Side-chain swaps in a nanobody against a Pseudomonas restriction endonuclease

The target was a restriction endonuclease, a DNA-cutting enzyme, from Pseudomonas, or possibly one domain of it. The site comprised a loop near its N-terminus, a helix near its C-terminus and the tail following that helix.

Target sequence: MPSSVARARAYAFYRQEGRCYYCDYPMYVTSPRKYAQLYGCSRQQALQMQCTAEHLVAKCEGGSNRPSNIAAACKVCNVRRHQGKVALPPQAYRELVQSKVMEGRWHPFRLAGSVVQP

Starting nanobody: QVQLVESGGGLVQAGGSLRLSCAASRRTLTGGLVAWFRQAPGKEREFVAKISWSNGFTTYGDSVKGRFTISRDKGKNTVYLQMDSLKPEDTAVYYCAAGPFGGPAYRPESYDYWGQGTQVTVSS

In silico complex, binder last:
Amino acid sequence: MPSSVARARAYAFYRQEGRCYYCDYPMYVTSPRKYAQLYGCSRQQALQMQCTAEHLVAKCEGGSNRPSNIAAACKVCNVRRHQGKVALPPQAYRELVQSKVMEGRWHPFRLAGSVVQP
Amino acid sequence: QVQLVESGGGLVQAGGSLRLSCAASRRTLTGGLVAWFRQAPGKEREFVAKISWSNGFTTYGDSVKGRFTISRDKGKNTVYLQMDSLKPEDTAVYYCAAGPFGGPAYRPESYDYWGQGTQVTVSS
């Protein structure tokens, strides 16, 4: 049986249409190889896009595992938010990430297949 | 192939409103960025607004912030630009563009698909 956190992440992934809560890039759950093939990026670039469970209120700050507190976020966004002494609140962090994405400075690669489907 | 088609342009008096539409044909927009750019005579193409297709996150150029609203309707495969409080300086050909994630969204070079443009003229 998957954990309550894993179920919440899966629900968030579905609700978010497979996109990262912060950067809006598509993510993968199981296959970085398939992701790399689909989006025309390297395997190393694909590894950065693994879907993770993001606690909006961090667990060490009393955040719950309830679906209301769990977003799906790519590995890079999740790790970077929690590397500093104090994590930015989710909305402020989202704005920071989006400003850097607008400048092309958040992920150092382009996702060729991300616009349209046949 | 994707073909983007703009509509809704026209002549309007200063202070008026217009709503532009951008529809994709032959293929469904499924991700990435959709943006509006504009080009006035003798000027470079200028970023107006973008929307991230899937989550709806928007960014606006400084000259239109507070007056223009970009939105999308996934069911109609269409992006809109609502233009309020129009000024003569908004006069331009408005282009819809779609592109992948990863490049700087302010730059036209980040967008792979473009419409032919629709003229907006704001009279004083």

Residues were numbered sequentially along each chain, not by an antibody scheme. All structures and outcomes came from prediction, with nothing measured in a laboratory.

Initially, the binder's CDR1 ran along target Ser114 to Pro118, CDR2 reached target Arg19, Asp24 and the helix, and CDR3 touched loop, helix and tail. Each mutant was compared with the baseline, the best design up to that point.

Incorporating Asp112→Gly was predicted to reduce affinity. This CDR3 aspartate had formed a salt bridge with target Arg110, and the mutant could not be placed reliably on the target. Glycine has no charge and makes a backbone more flexible, and either effect could have contributed.

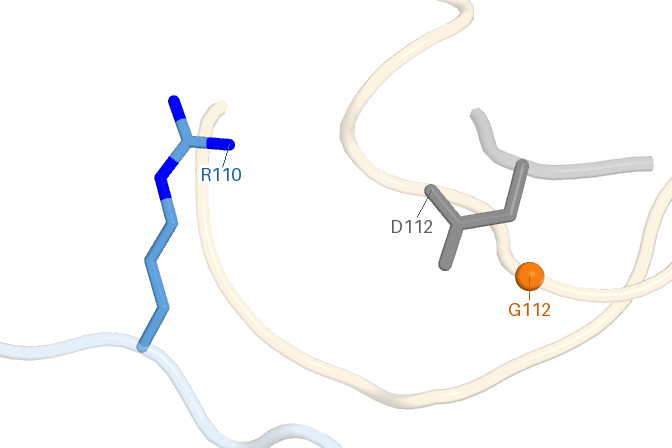
Asp112→Gly beside target Arg110, with the old side chain gray, the new one orange and target residues blue, as in all close-ups. These views use one predicted model apiece and draw its polar contacts as dashes; the text goes by what most predictions agree on, which may be fewer bonds.

In the model, Ser54→Gln + Ala105→Met appeared to leave the binder far better at binding. In CDR2, Ser54 had rested against target Arg19; the longer glutamine kept that contact and also hydrogen-bonded to target Glu17. In CDR3, Met105 retained alanine's backbone hydrogen bond and packing with target Met102, while binder Pro104 lost contact with target Glu103. Added polar reach and added hydrophobic surface were both plausible contributors. The pair entered the baseline.

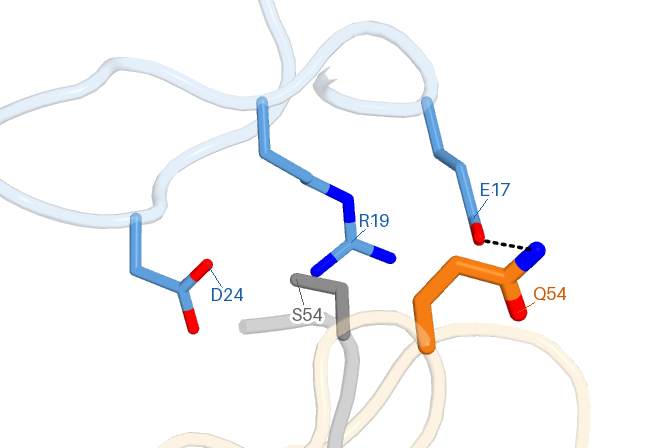
Ser54→Gln with target Glu17, Arg19 and Asp24.

With Tyr106→Arg, predicted affinity was compromised. The CDR3 tyrosine had lain against target Met102, whereas arginine formed a salt bridge with neighboring Glu103. An exposed ion pair competes with water, and this one apparently did not repay the loss of an aromatic ring against methionine.

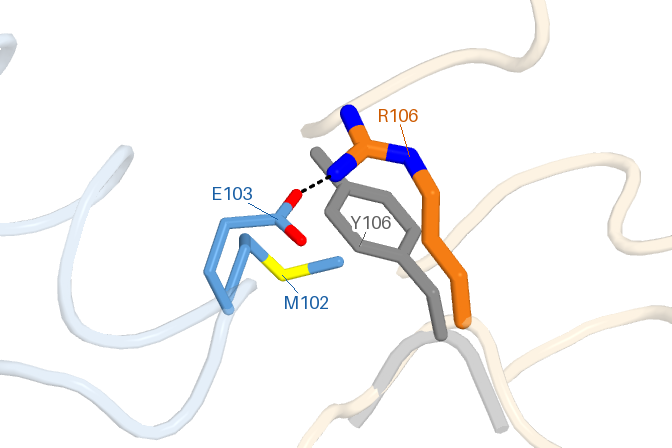
Tyr106→Arg with target Met102 and Glu103.

Tyr106→Thr + Asp112→Asn probably impaired binding severely, as the prediction gave no dependable complex. Threonine was much smaller than the ring that had covered target Met102, and asparagine kept aspartate's shape without the charge that had paired with target Arg110. Other swaps at each position had already fared worse, so both were suspect.

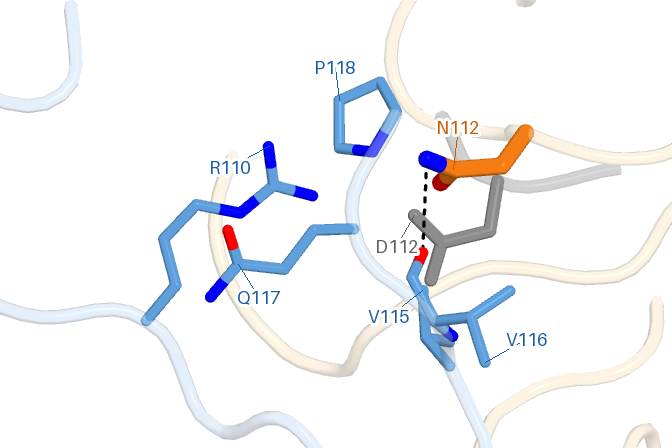
Asp112→Asn with target Arg110 and Val115 to Pro118.

For Thr30→Asn + Phe57→Trp, the computed consequence for complex formation was a large gain. In CDR2, Phe57 had only grazed target Arg94, but tryptophan lay against Tyr21, Tyr22 and Asp24 of the target loop and Arg94 and Gln98 of the helix. In CDR1, Thr30 had hydrogen-bonded to the backbone of target Val115 and Gln117, while asparagine merely brushed Ser114 and Val115. Binder Phe101 also lost contact with target Pro26. The broad indole spanning loop and helix was the likelier source of the gain, though it was not tested alone. Both swaps were carried forward.

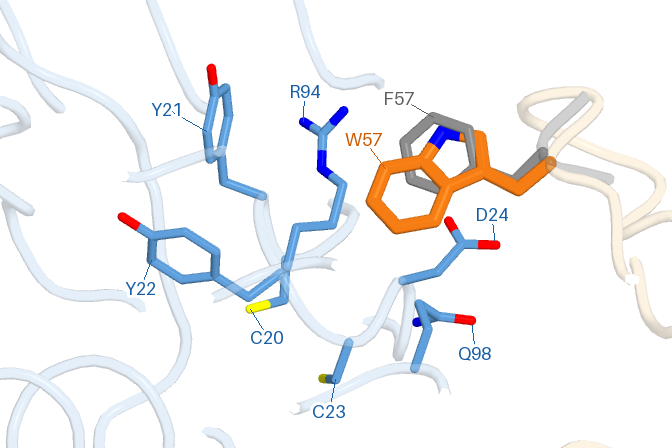
Phe57→Trp with target Cys20 to Asp24, Arg94 and Gln98.

The model indicated greatly impaired binding for Trp57→Glu + Gly102→Val and settled on no trustworthy arrangement. Glutamate replaced the spanning ring with a negative charge near target Asp24. Valine put a branched side chain on the CDR3 glycine whose backbone had hydrogen-bonded to target Tyr25. Lost packing, repulsion or a distorted loop could each have been responsible.

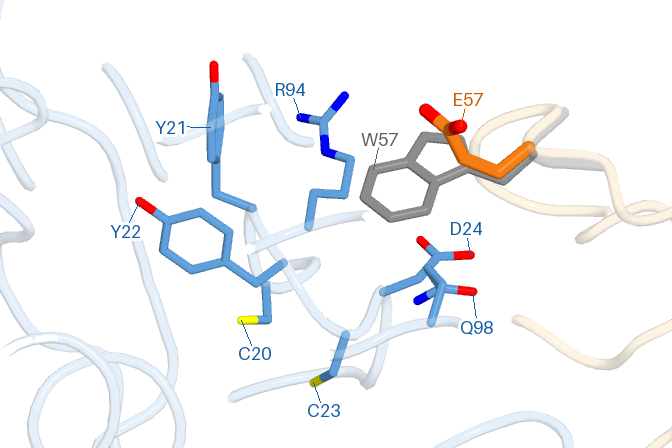
Trp57→Glu laid onto the baseline pose, with target Cys20 to Asp24, Arg94 and Gln98.

Incorporating Pro100→Arg was expected to reduce affinity sharply. The CDR3 proline had nestled against target Arg110, Ala112 and Val115, and the mutant had no well-defined position. A compact, rigid ring probably suited this spot better than a long, flexible cation beside the target's own arginine.

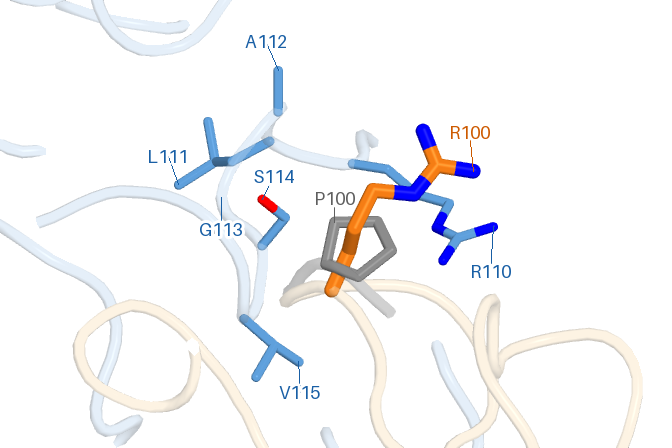
Pro100→Arg with target Arg110 to Val115.

Trp57→Tyr + Gly103→Val appeared, in the model, to make a far worse binder, whose placement was uncertain. Tyrosine offered less surface than tryptophan to the target loop and helix. Binder Gly103 in CDR3 had lightly touched target Val101, Gly104 and Phe109, where valine may not have fitted. Since earlier designs had accommodated phenylalanine at 57, suspicion leaned toward the valine.

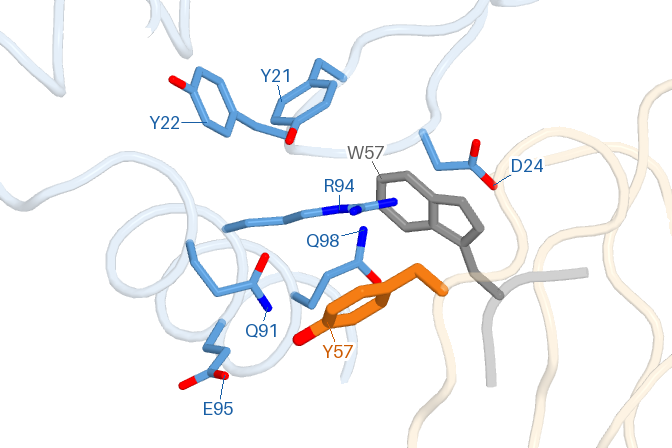
Trp57→Tyr with target Tyr21, Tyr22, Asp24, Gln91, Arg94, Glu95 and Gln98.

For Ser52→Glu, computed affinity was heavily compromised, and no credible complex emerged. The CDR2 serine had hydrogen-bonded to target Asp24. Glutamate replaced a small donor with a larger group of the same charge as that aspartate, suggesting both crowding and repulsion.

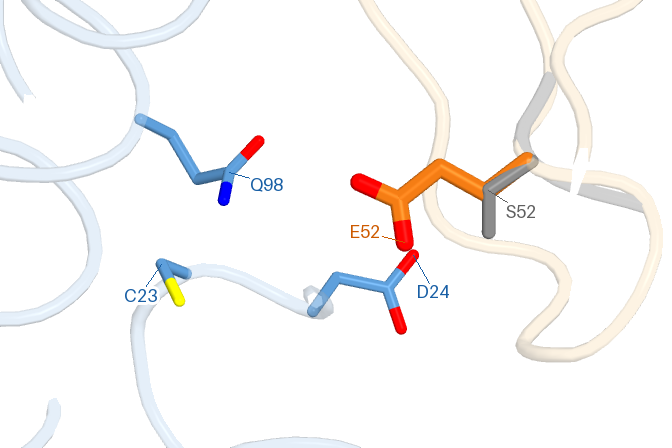
Ser52→Glu laid onto the baseline pose, with target Cys23, Asp24 and Gln98.

According to the prediction, Ala98→Trp + Tyr106→Val impaired binding severely. In CDR3, Ala98 had skimmed target Val115, whereas tryptophan met target Gly113. Val106 still touched target Met102 and made a backbone hydrogen bond to it, but lacked tyrosine's contact with Glu103. Binder Pro100 shifted from target Ala112 and Val115 to Gly113, and binder Gly32 lost its backbone bond to target Ser114. Contacts regained by binder Phe101 and Pro104 evidently did not compensate. The bulky tryptophan may have displaced the tail, although the missing tyrosine could also have mattered.

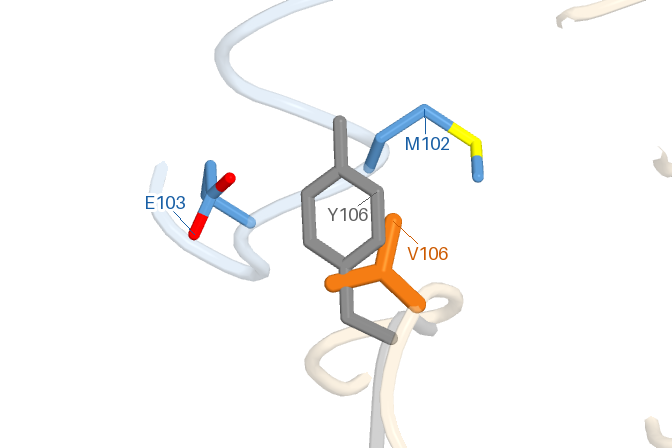
Tyr106→Val with target Met102 and Glu103.

Thr59→Ser + Tyr106→Asp brought a modelled loss in complex formation. Both original residues had pressed against target Met102. Ser59 in CDR2 scarcely reached it, and Asp106 made no lasting contact, perhaps repelled by target Glu103. Binder Leu33, Lys50 and Phe101 found new contacts on the helix, but framework Phe47 left Met102, and the hydrogen bonds from binder Ser52 to target Asp24 and binder Gly32 to target Ser114 disappeared. Thinner cover around the methionine was a reasonable explanation.

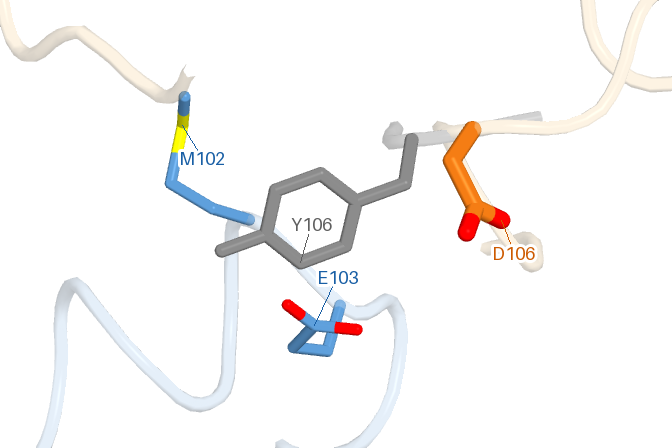
Tyr106→Asp with target Met102 and Glu103.

The model returned much weaker binding for Trp57→Phe + Met105→Pro, without a reliable bound structure. Phenylalanine restored the smaller ring of the starting design. Met105 had by then been touching target Val101 as well as Met102, with a backbone hydrogen bond to the latter. Proline lacks an amide hydrogen and restricts the backbone, so it may have broken that bond and compounded the loss of the indole.

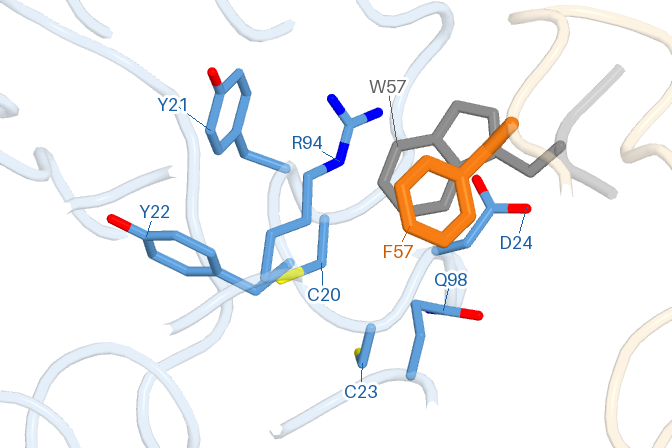
Trp57→Phe with target Cys20 to Asp24, Arg94 and Gln98.

Incorporating Asn55→Gln was predicted to boost affinity. Both CDR2 amides lay against target Arg19 and hydrogen-bonded to target Asp24, and binder Pro104 regained contact with target Glu103. The extra methylene may have eased the geometry, but the nearly unchanged contacts did not clearly explain the gain. This mutant became the baseline.

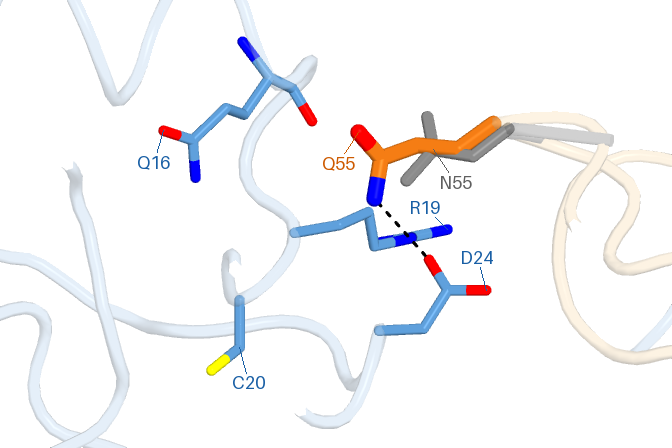
Asn55→Gln with target Gln16, Arg19, Cys20 and Asp24.

In the model, Asn30→Tyr + Gln55→Ile left the binder worse at binding. In this baseline, Asn30 had made a backbone hydrogen bond with target Val115 and touched Gln117; tyrosine kept both and added Val116. Isoleucine touched target Glu17, Arg19 and Asp24 but could not supply glutamine's hydrogen bond to the aspartate. Binder Arg27 gained a bond to the target Gln117 backbone, while binder Pro104 lost target Glu103. Hydrocarbon among charged groups seemed the likelier liability, though the swaps were not separated.

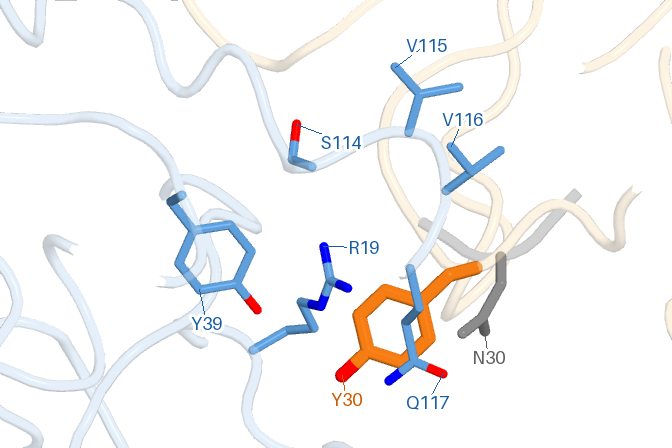
Asn30→Tyr with target Arg19, Tyr39 and Ser114 to Gln117.

With Ser52→Gln + Gly103→Ala, predicted affinity was badly compromised and the binding mode was unresolved. Glutamine could in principle donate a hydrogen bond to target Asp24 as serine had, but needed more room. Alanine added a methyl group where glycine had approached target Val101, Gly104 and Phe109. Tight space at either position would have fitted the earlier mutants there.

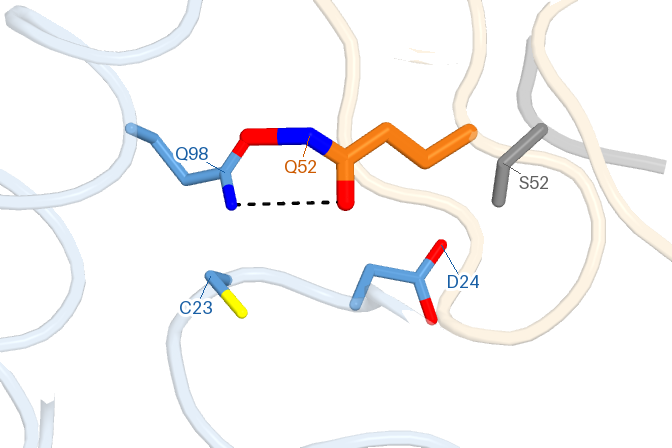
Ser52→Gln with target Cys23, Asp24 and Gln98.

Gly99→Tyr probably impaired binding greatly, since the model could not position the mutant with confidence. This CDR3 glycine had made only glancing contact with target Val115. A large ring may have collided with the tail or reshaped CDR3, so sparse contact did not necessarily mean spare room.

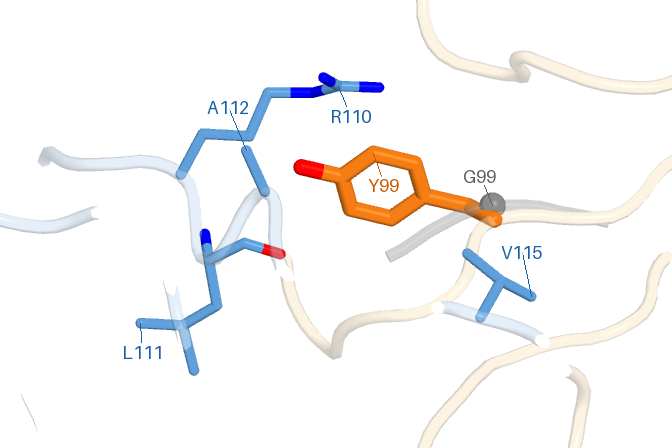
Gly99→Tyr laid onto the baseline pose, with target Arg110, Leu111, Ala112 and Val115.

For Gln55→Phe, the computed consequence was a large loss in complex formation. The ring spread over target Gln16, Arg19, Cys20, Tyr21 and Asp24, and binder Lys50, Gln54 and Phe101 made new contacts. However, position 55 no longer hydrogen-bonded to target Asp24, binder Gln54 lost its bond to target Glu17, and binder Trp57 lost contact with Asp24. As with isoleucine, wider packing apparently could not replace polar partners.

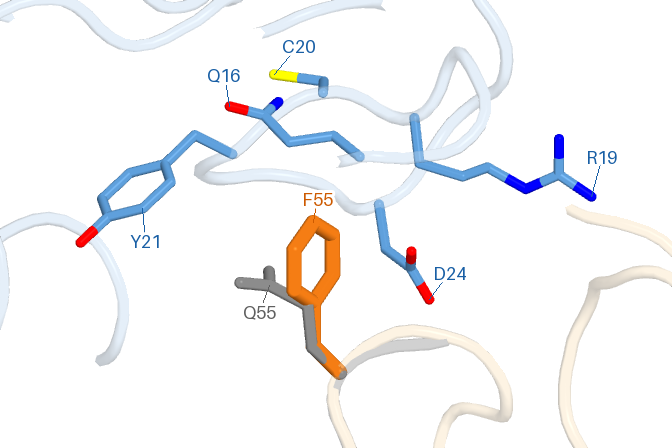
Gln55→Phe, with the old binder laid onto the new pose, beside target Gln16, Arg19, Cys20, Tyr21 and Asp24.

The best design overall carried Thr30→Asn + Ser54→Gln + Asn55→Gln + Phe57→Trp + Ala105→Met. It had a confidently modelled interface and was predicted to bind far better than the starting nanobody.

Final nanobody: QVQLVESGGGLVQAGGSLRLSCAASRRTLNGGLVAWFRQAPGKEREFVAKISWQQGWTTYGDSVKGRFTISRDKGKNTVYLQMDSLKPEDTAVYYCAAGPFGGPMYRPESYDYWGQGTQVTVSS

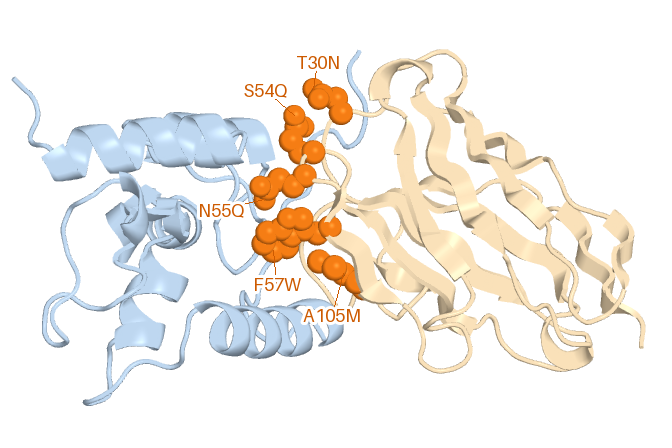
The final complex, with the target pale blue, the binder pale orange and side chains that differ from the start as orange spheres.

Against the target's charged loop, the predictions favored neutral hydrogen-bonding side chains: a small serine at binder position 52 and glutamine at 55 for Asp24, and glutamine at 54 for Glu17. Between loop and helix they favored tryptophan at 57. Around target Met102 they favored nonpolar surface from binder Phe47, Thr59, Met105 and Tyr106. Along the tail, the preferred design kept CDR1 backbone bonds to target Val115 and Gln117, a compact proline at 100, a backbone bond from binder Phe101 to target Leu111, and a negative charge at 112 for target Arg110. The preferences for Gln54, Trp57 and Met105 rested on paired swaps and were less certain.

The predictions disfavored acidic groups near target Asp24, hydrophobic residues at binder position 55, arginine at 100, every tested replacement of Tyr106 and bulk at Gly99. With the same caution about paired swaps, they also argued against enlarging binder Ala98, Gly102 or Gly103, or placing proline at 105.